# A nanobody against a Sphingobacterium F5/8 type C domain

The target is an F5/8 type C domain-containing protein from an unclassified Sphingobacterium.

Target sequence: MVDFLHSRPIGKFEPNPSRYLILDLGISKDISKLYYLPARWLGYNGVVTKYRILTSIDGKNYKKINEGKWEKNTNLKILDSLSVKARYVKFEILESIDEAIISEIGVGN

Starting nanobody, numbered sequentially rather than by an antibody scheme: QVQLQESGGGLVQAGGSLRLSCAASAADFSSYNMGWYRQAPGKERAAAAAAWSNGFTYAADSVKGRFTISRDNAKNTVYLQMNSLKPEDTAVYYCAAVHERNYDIIYWGQGTQVTVSS

Modelled complex:
């Protein structure tokens, strides 16, 4: 159904601008969906509540395609409204409860 | 099944230190993410620190810089070093274990009381 890149945990408490991760799909693909699964075992700690999505064909030049907020809960978060062809998907963490934690994240069509 | 037994709690003066231990009975301890939760009187149980099976660690903002989680997979044990303790750290501290492949099941210890006097 959906190609996932599993990342656990993500977002160190360091002030480093690495509050992001990049999915490399190998080749350019049509992307209509993104899924984010928060950690479910630490209460709401680590839940991403504000995010930005950027994409790239070459891994160097990124274009913002989406940003928004998610409610503070551990439910699976789904973006169904994407419409882009890209190889690289950058997920930026703008706000989170404590250090961000990502149990799973993926994109699909 | 995982069984967890905490130890090391007690009464300590503000500014002091304690080290909590959690002995785990698990066939494959190295595949578990381990955590420490705490519950103060009248409050919900909240995560304080976690150590993933892959070596990442986490500490809640309220204890960051003061509490350090560590694990010893050879001894099936996870530790919580608590420094610079404050009265607001008073709580029952629980060890928790979650398999890296199944986050829907949390195994809990029985808890150990930490009391920080002013």
């Amino acid at each position: 159904m959906v190609d996932f890149l599993h990342s656990r945990p993500i977002g160190k408490f360091e002030p480093n601008p690495s509050r992001y991760l990049i999915l490399d799909l190998g080749i350019s693909k049509d992307i209509s969906k993104l899924y984010y699964l928060p950690a479910r075992w630490l209460g709401y700690n680590g839940v991403v509540t504000k995010y930005r999505i950027l994409t790239s064909i070459d891994g160097k030049n990124y274009k913002k395609i989406n940003e928004g907020k998610w409610e503070k809960n551990t439910n699976l978060k789904i973006l169904d409204s994407l419409s882009v062809k890209a190889r690289y998907v950058k997920f930026e963490i703008l706000e989170s409860i404590d250090e961000a934690i990502i149990s799973e994240i993926g994109v699909g069509n | 099944q995982v069984q967890l037994q905490e130890s090391g709690g007690g009464l300590v003066q503000a500014g002091g230190s304690l080290r909590l231990s959690c002995a785990a009975s698990a066939a494959d301890f190295s595949s578990y993410n381990m955590g420490w939760y705490r519950q103060a009187p009248g409050k919900e149980r909240a995560a304080a620190a976690a150590a993933w099976s892959n070596g990442f660690t986490y500490a809640a903002d309220s204890v960051k810089g003061r509490f350090t989680i560590s694990r010893d997979n050879a001894k099936n044990t996870v530790y919580l070093q608590m420094n610079s303790l404050k009265p607001e750290d008073t709580a029952v501290y629980y060890c928790a274990a979650v398999h890296e492949r199944n986050y829907d099941i949390i195994y809990w210890g029985q808890g150990t009381q930490v009391t920080v006097s002013s």

All structures and binding effects described here are computed predictions, not measurements.

## Side chains in CDR2 and CDR3

My read on Y58V, in CDR2, is a loss in predicted affinity relative to the template, meaning the best design so far, here the starting nanobody. Valine replaces a phenol ring with a short, branched side chain. Neither binder can be placed reliably on the target, so contacts cannot explain the loss.

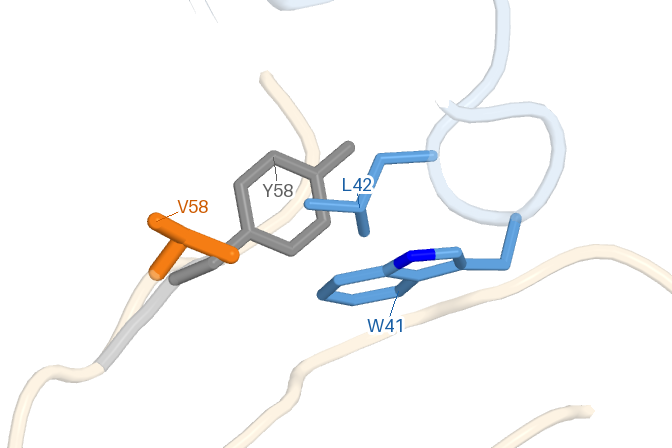
Y58V near target Trp41 and Leu42, with the old binder laid onto the new pose, the old side chain gray, the new one orange and target residues blue. Only one of the repeated predictions is pictured each time, with dashes for its possible hydrogen bonds; the description keeps to bonds found in a majority of the models.

The variant combining V98Q, E100A and Y103V has lower predicted affinity than the template. CDR3 gains an amide and loses both a negative charge and an aromatic ring. The binding geometry remains uncertain, and no single mutation can be blamed.

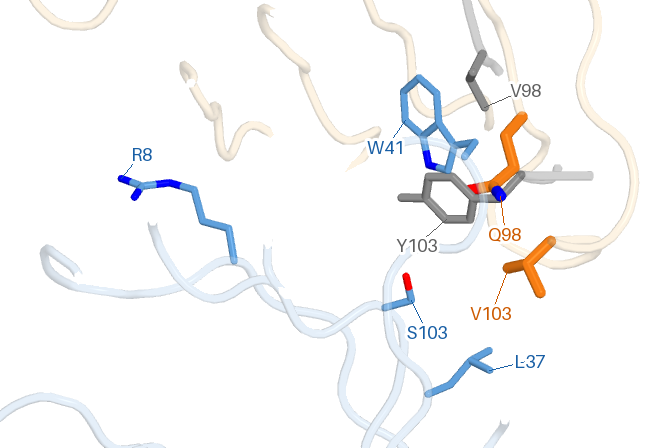
Y103V and V98Q with target Arg8, Leu37, Trp41 and Ser103.

Carrying Y103I, the binder is predicted to bind worse than the template. Isoleucine makes this CDR3 side chain purely aliphatic, without tyrosine's ring or hydroxyl. There is no dependable model of the complex to show which of these matters.

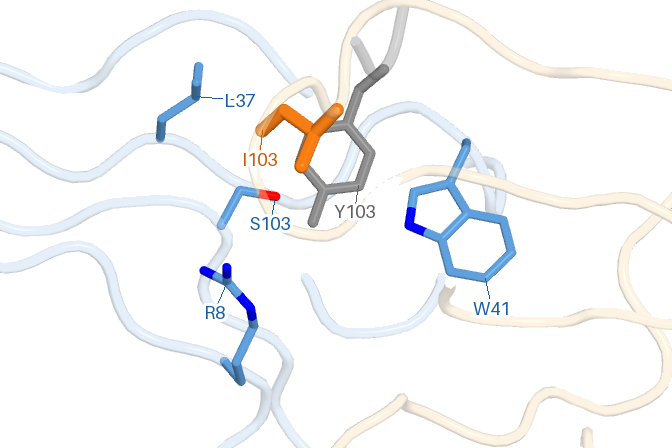
Y103I with target Arg8, Leu37, Trp41 and Ser103.

I read Y58I as a loss in predicted affinity, again with no trustworthy contacts. Both valine and isoleucine now fall short of tyrosine here, which suggests that binder position 58 prefers a flat ring, a polar group or both.

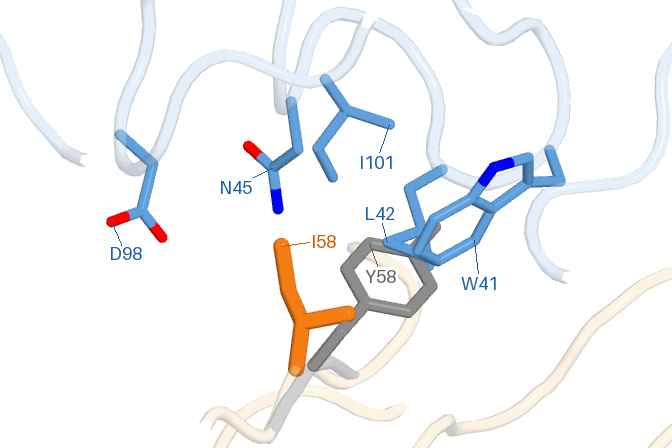
Y58I with target Trp41, Leu42, Asn45, Asp98 and Ile101, the old binder laid onto the new pose.

For A50L, in CDR2, computed affinity is lower than the template's. Leucine may need more room than this alanine position offers, although the complex is too poorly defined to show it. The starting nanobody remains the template.

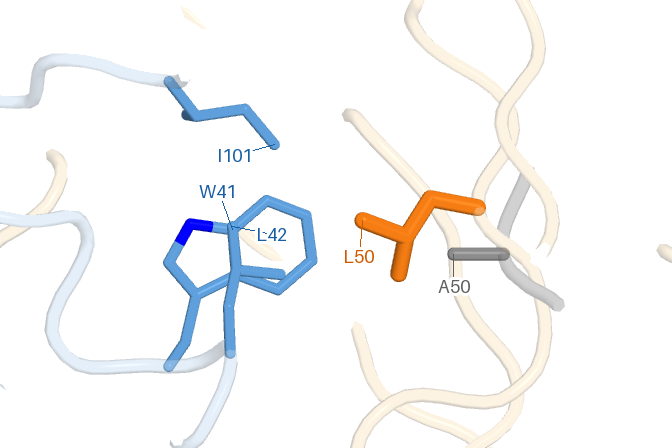
A50L with target Trp41, Leu42 and Ile101.

With Y103E, the binder is predicted to bind far better, and this variant becomes the template. A credible binding geometry now emerges. Binder Glu103 lies against target Trp41 and hydrogen bonds to target Ser103 and the backbone of target Arg40.

Glutamate offers a short hydrocarbon stem for packing and a carboxylate that accepts hydrogen bonds. That polar tip plausibly explains why it helps where isoleucine does not, though we have no reliable tyrosine contacts for comparison.

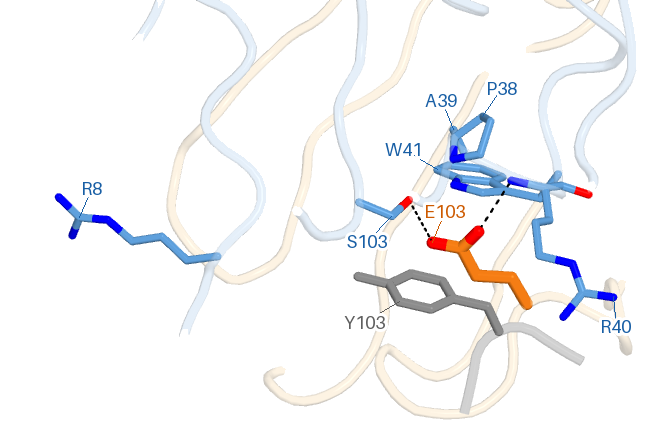
Y103E with target Arg8, Pro38, Ala39, Arg40, Trp41 and Ser103.

## The CDR2 face around binder position 58

My read on G35N, F56G and Y58W together is a large loss in predicted affinity. In the template, binder Gly35 in CDR1 grazes target Trp41, and binder Phe56 rests on target Pro9 and Ile10. Binder Tyr58 hydrogen bonds to target Asn45 and Asp98, packing against both and against Ile101.

The variant has no well-defined placement. Removing the ring at 56 could cost packing, and enlarging 35 or 58 could cause crowding, but these effects cannot be separated.

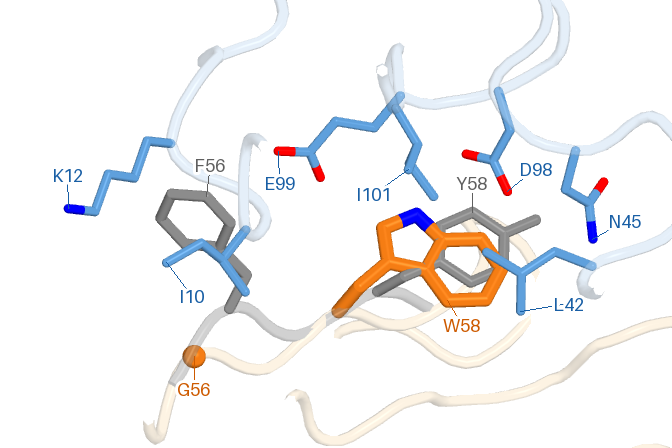
Y58W and F56G with target Ile10, Lys12, Asn45, Asp98 and Ile101.

Variant Y58H has higher predicted affinity than the template and replaces it. Binder His58 keeps tyrosine's packing against target Asn45, Asp98 and Ile101. It also keeps the hydrogen bond to Asn45, but gives up the one to Asp98.

The contacts alone therefore do not explain the gain. Perhaps the smaller ring fits this partly polar patch more comfortably while still supplying a hydrogen bonding group.

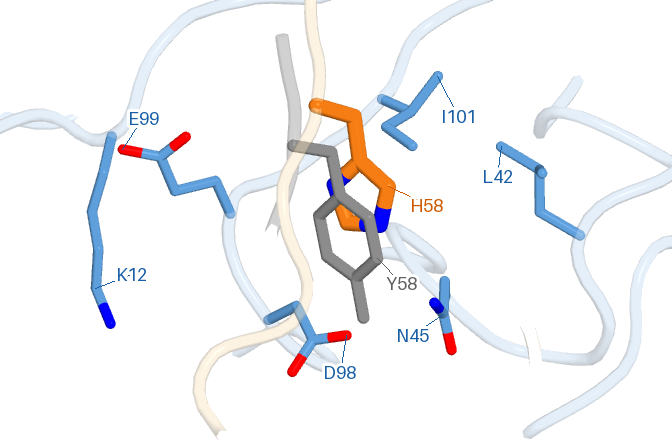
Y58H with target Leu42, Asn45, Asp98, Glu99 and Ile101.

Carrying F56M, H58Q and D104V, the binder is expected to bind far worse than the template, and its position on the target becomes uncertain. The mutations replace the Phe56 ring that meets target Pro9, the His58 ring beside target Asn45, and the CDR3 Asp104 that forms a salt bridge with target Arg40. Valine cannot sustain that charge pair, but either of the other mutations could also contribute.

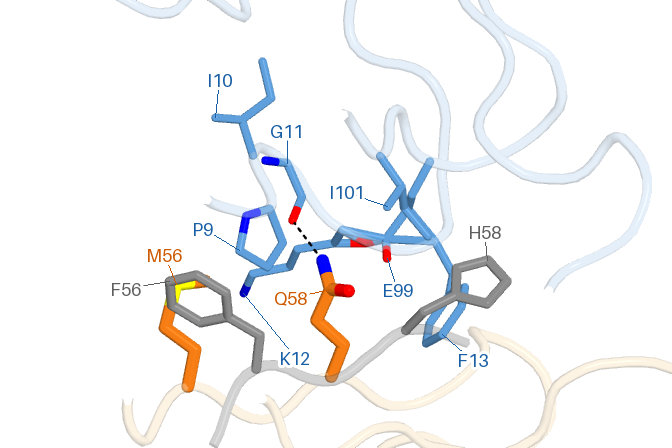
H58Q and F56M with target Pro9, Lys12, Phe13, Glu99 and Ile101.

I read N54Y, F56N and H58F, all in CDR2, as a large loss in modelled affinity. Binder Tyr54 keeps asparagine's contact with target Arg8 and adds target Pro9. Binder Asn56 only brushes target Pro9 and Lys12, whereas phenylalanine packs against the proline.

Binder Phe58 retains histidine's packing partners but cannot hydrogen bond to target Asn45. The backbone hydrogen bond from binder Ala47 to that same asparagine also disappears. Lost polar contacts and weaker packing at 56 are both plausible causes.

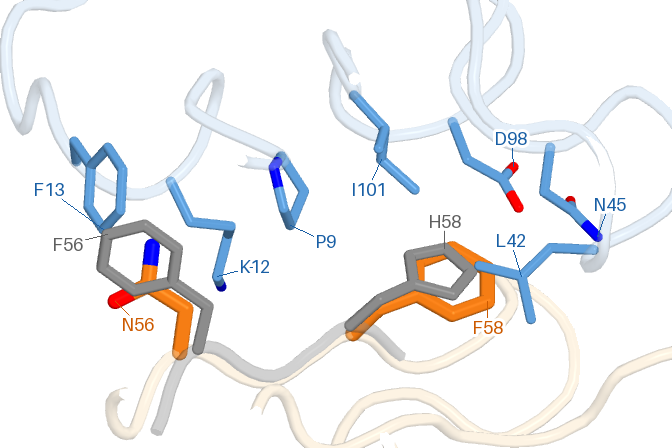
H58F and F56N with target Pro9, Lys12, Asn45, Asp98 and Ile101.

## Around target Trp41

Variant A50M has far lower predicted affinity than the template. Binder Ala50 sits against target Trp41 and Leu42, while the methionine variant settles into no convincing arrangement. Together with the earlier leucine result, this suggests a space that suits a methyl group. A larger hydrophobic side chain is useful only where there is room for it.

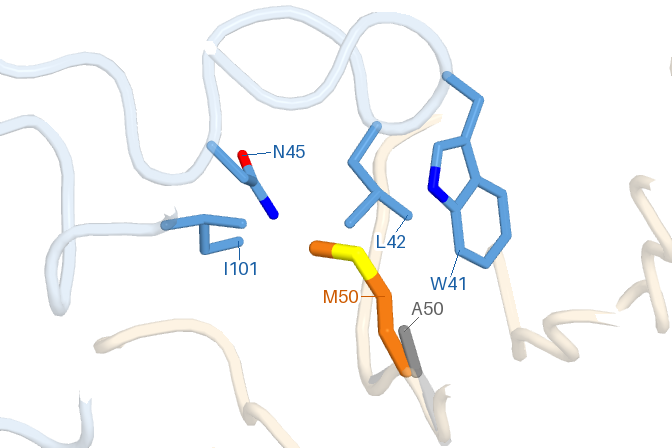
A50M with target Trp41, Leu42, Asn45 and Ile101, the variant laid onto the earlier design's pose.

With M34R, W52F and E103Y, one mutation in each CDR, the binder is predicted to bind far worse and can no longer be placed reliably. In the template, binder Met34 only skims target Trp41, but binder Trp52 spans target Pro9, Trp41, Leu42 and Ile101. Binder Glu103 contacts target Trp41 and hydrogen bonds to the Arg40 backbone.

Reversing the favorable Y103E mutation is an obvious suspect. The smaller ring at 52 and the new charge at 34 may share the blame.

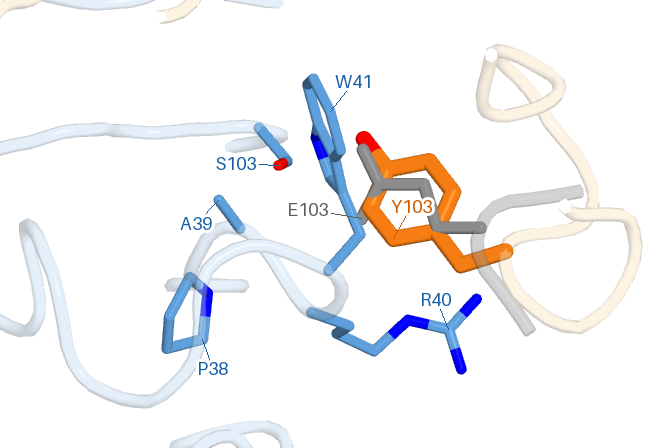
E103Y with target Pro38, Ala39, Arg40, Trp41 and Ser103, the variant laid onto the earlier design's pose.

My read on V98M is a large loss in computed affinity. Binder Val98, in CDR3, presses against target Trp41, and with methionine the geometry of the complex is unresolved. A compact, branched side chain may fit beside the indole ring better than a long, flexible one. The earlier variant containing V98Q is consistent with this, although it does not isolate the position.

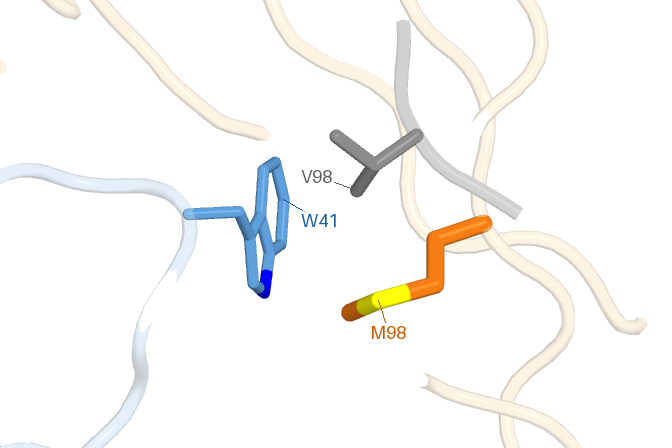
V98M with target Trp41.

## CDR1 and its neighboring loops

The variant with N33H, G35S and F56W has higher predicted affinity, and all three mutations enter the template. In CDR1, binder His33 packs against target Trp41 as asparagine does, while Ser35 turns glycine's marginal contact with that ring into fuller packing. In CDR2, position 56 changes partners: phenylalanine meets target Pro9, whereas tryptophan lies on target Phe13 and Glu14.

Elsewhere, binder framework Tyr37 gains a hydrogen bond to the backbone of target Leu42, and binder Glu103 loses its bond to the backbone of target Arg40. The interface seems to readjust, and the credit belongs to the mutations as a set.

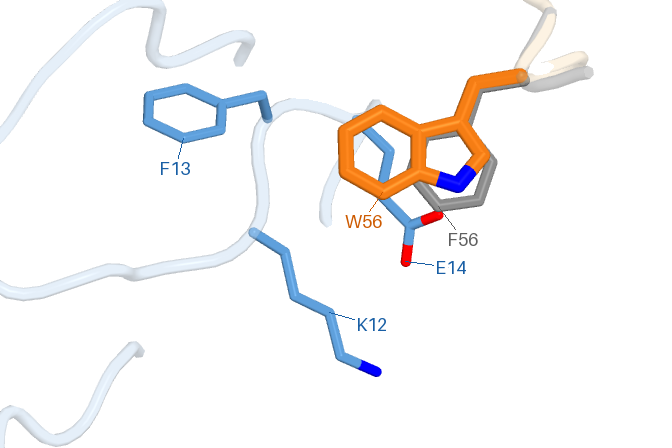
F56W with target Lys12, Phe13 and Glu14, the old binder laid onto the new pose.

Carrying W56F, E103Y and I106M, the binder is predicted to bind worse than the template. Binder positions 103 and 106 pack against target Trp41 both before and after. The visible difference is at 56, where phenylalanine scarcely reaches target Phe13 and loses target Glu14. This suggests that the larger indole is useful, although the CDR3 mutations may also carry a cost.

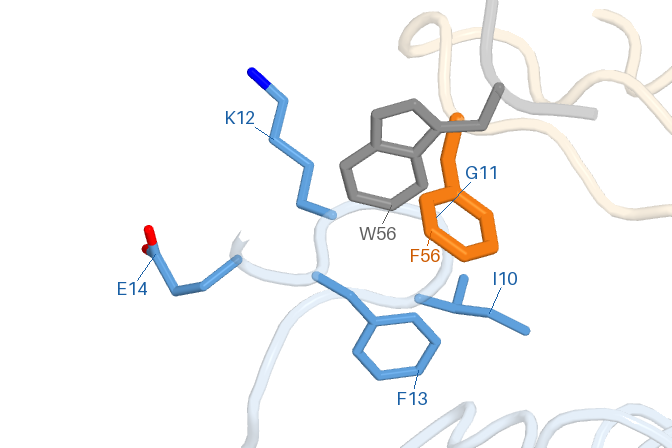
W56F with target Ile10, Gly11, Lys12, Phe13 and Glu14.

I read S35Q as a large loss in predicted affinity. Binder Ser35 lies directly against target Trp41, and glutamine leaves the binder without a dependable placement. Both side chains are polar and neutral, so size is the likelier problem. The earlier loss with the combination containing G35N fits that inference without proving it.

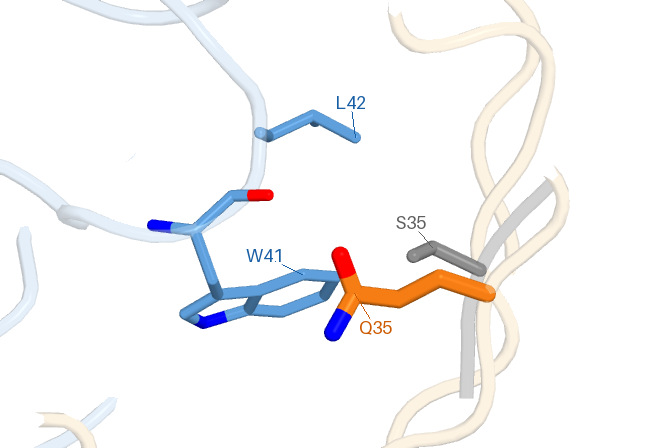
S35Q with target Trp41 and Leu42.

For W52M, modelled affinity is far lower than the template's. Binder Trp52 now covers target Pro15, Trp41, Leu42 and Ile101, while the methionine variant yields no reliable contacts. Hydrophobicity alone appears insufficient: a narrow, flexible chain probably cannot replace a broad, rigid ring across this patch.

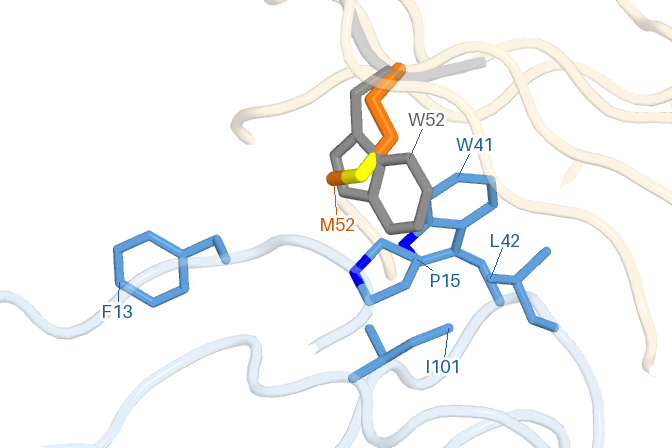
W52M with target Phe13, Pro15, Trp41, Leu42 and Ile101, the variant laid onto the earlier design's pose.

With T57E, the binder is predicted to bind about as well as the template, and the mutation is not kept. Threonine and glutamate each make only glancing contact with target Pro15. This CDR2 position seems peripheral enough to accept a negative charge with little consequence.

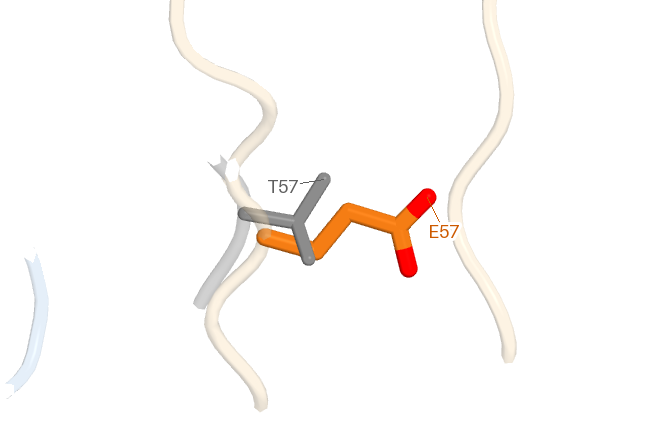
T57E, with no target residue close enough to be drawn.

## The interface as a whole

The best design overall carries N33H, G35S, F56W, Y58H and Y103E. It is predicted to bind far better than the starting nanobody, and its interface is modelled with moderate confidence.

Final sequence: QVQLQESGGGLVQAGGSLRLSCAASAADFSSYHMSWYRQAPGKERAAAAAAWSNGWTHAADSVKGRFTISRDNAKNTVYLQMNSLKPEDTAVYYCAAVHERNEDIIYWGQGTQVTVSS

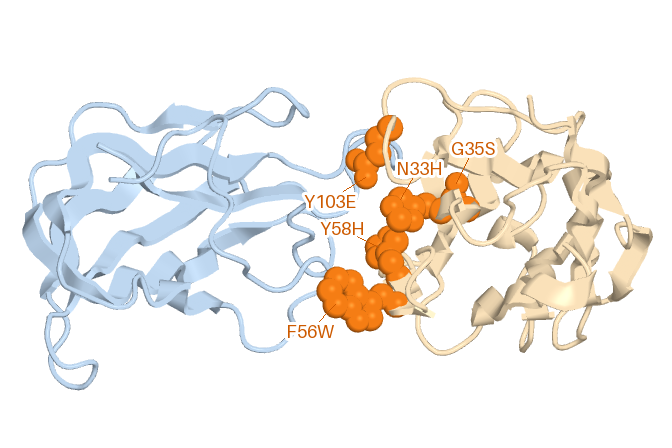
The whole final complex, with the target pale blue, the binder pale orange and side chains that differ from the start as orange spheres.

The predictions favor a close fit around target Trp41 and Leu42. Binder His33, Ser35, Val98, Glu103 and Ile106 surround the tryptophan, and binder Ala50 and Trp52 touch both residues. The preferred side chains are small at 35 and 50, compact and branched at 98, and broadly aromatic at 52. Glutamate at 103 gives the clearest predicted gain, although its initial hydrogen bonds do not persist in the final model.

In CDR2, the predictions favor histidine at 58, a small polar ring that hydrogen bonds to target Asn45 and packs against target Asp98 and Ile101. Tryptophan at 56 reaches target Phe13 and Glu14, though its support comes only from combined mutations.

Polar contacts complete the modelled interface. Binder Tyr37 hydrogen bonds to the backbone of target Trp41 and Leu42, and the backbones of binder Ala47 and Asp61 bond to target Asn45 and Asp98 respectively, the latter despite bringing like charges close. Salt bridges join binder Asp104 to target Arg40 and binder Lys64 to target Glu99. None of these binder positions is tested alone.

The predictions argue against longer side chains at binder positions 35, 50 and 98, aliphatic replacements at 58 or 103, and giving up the indole at 52.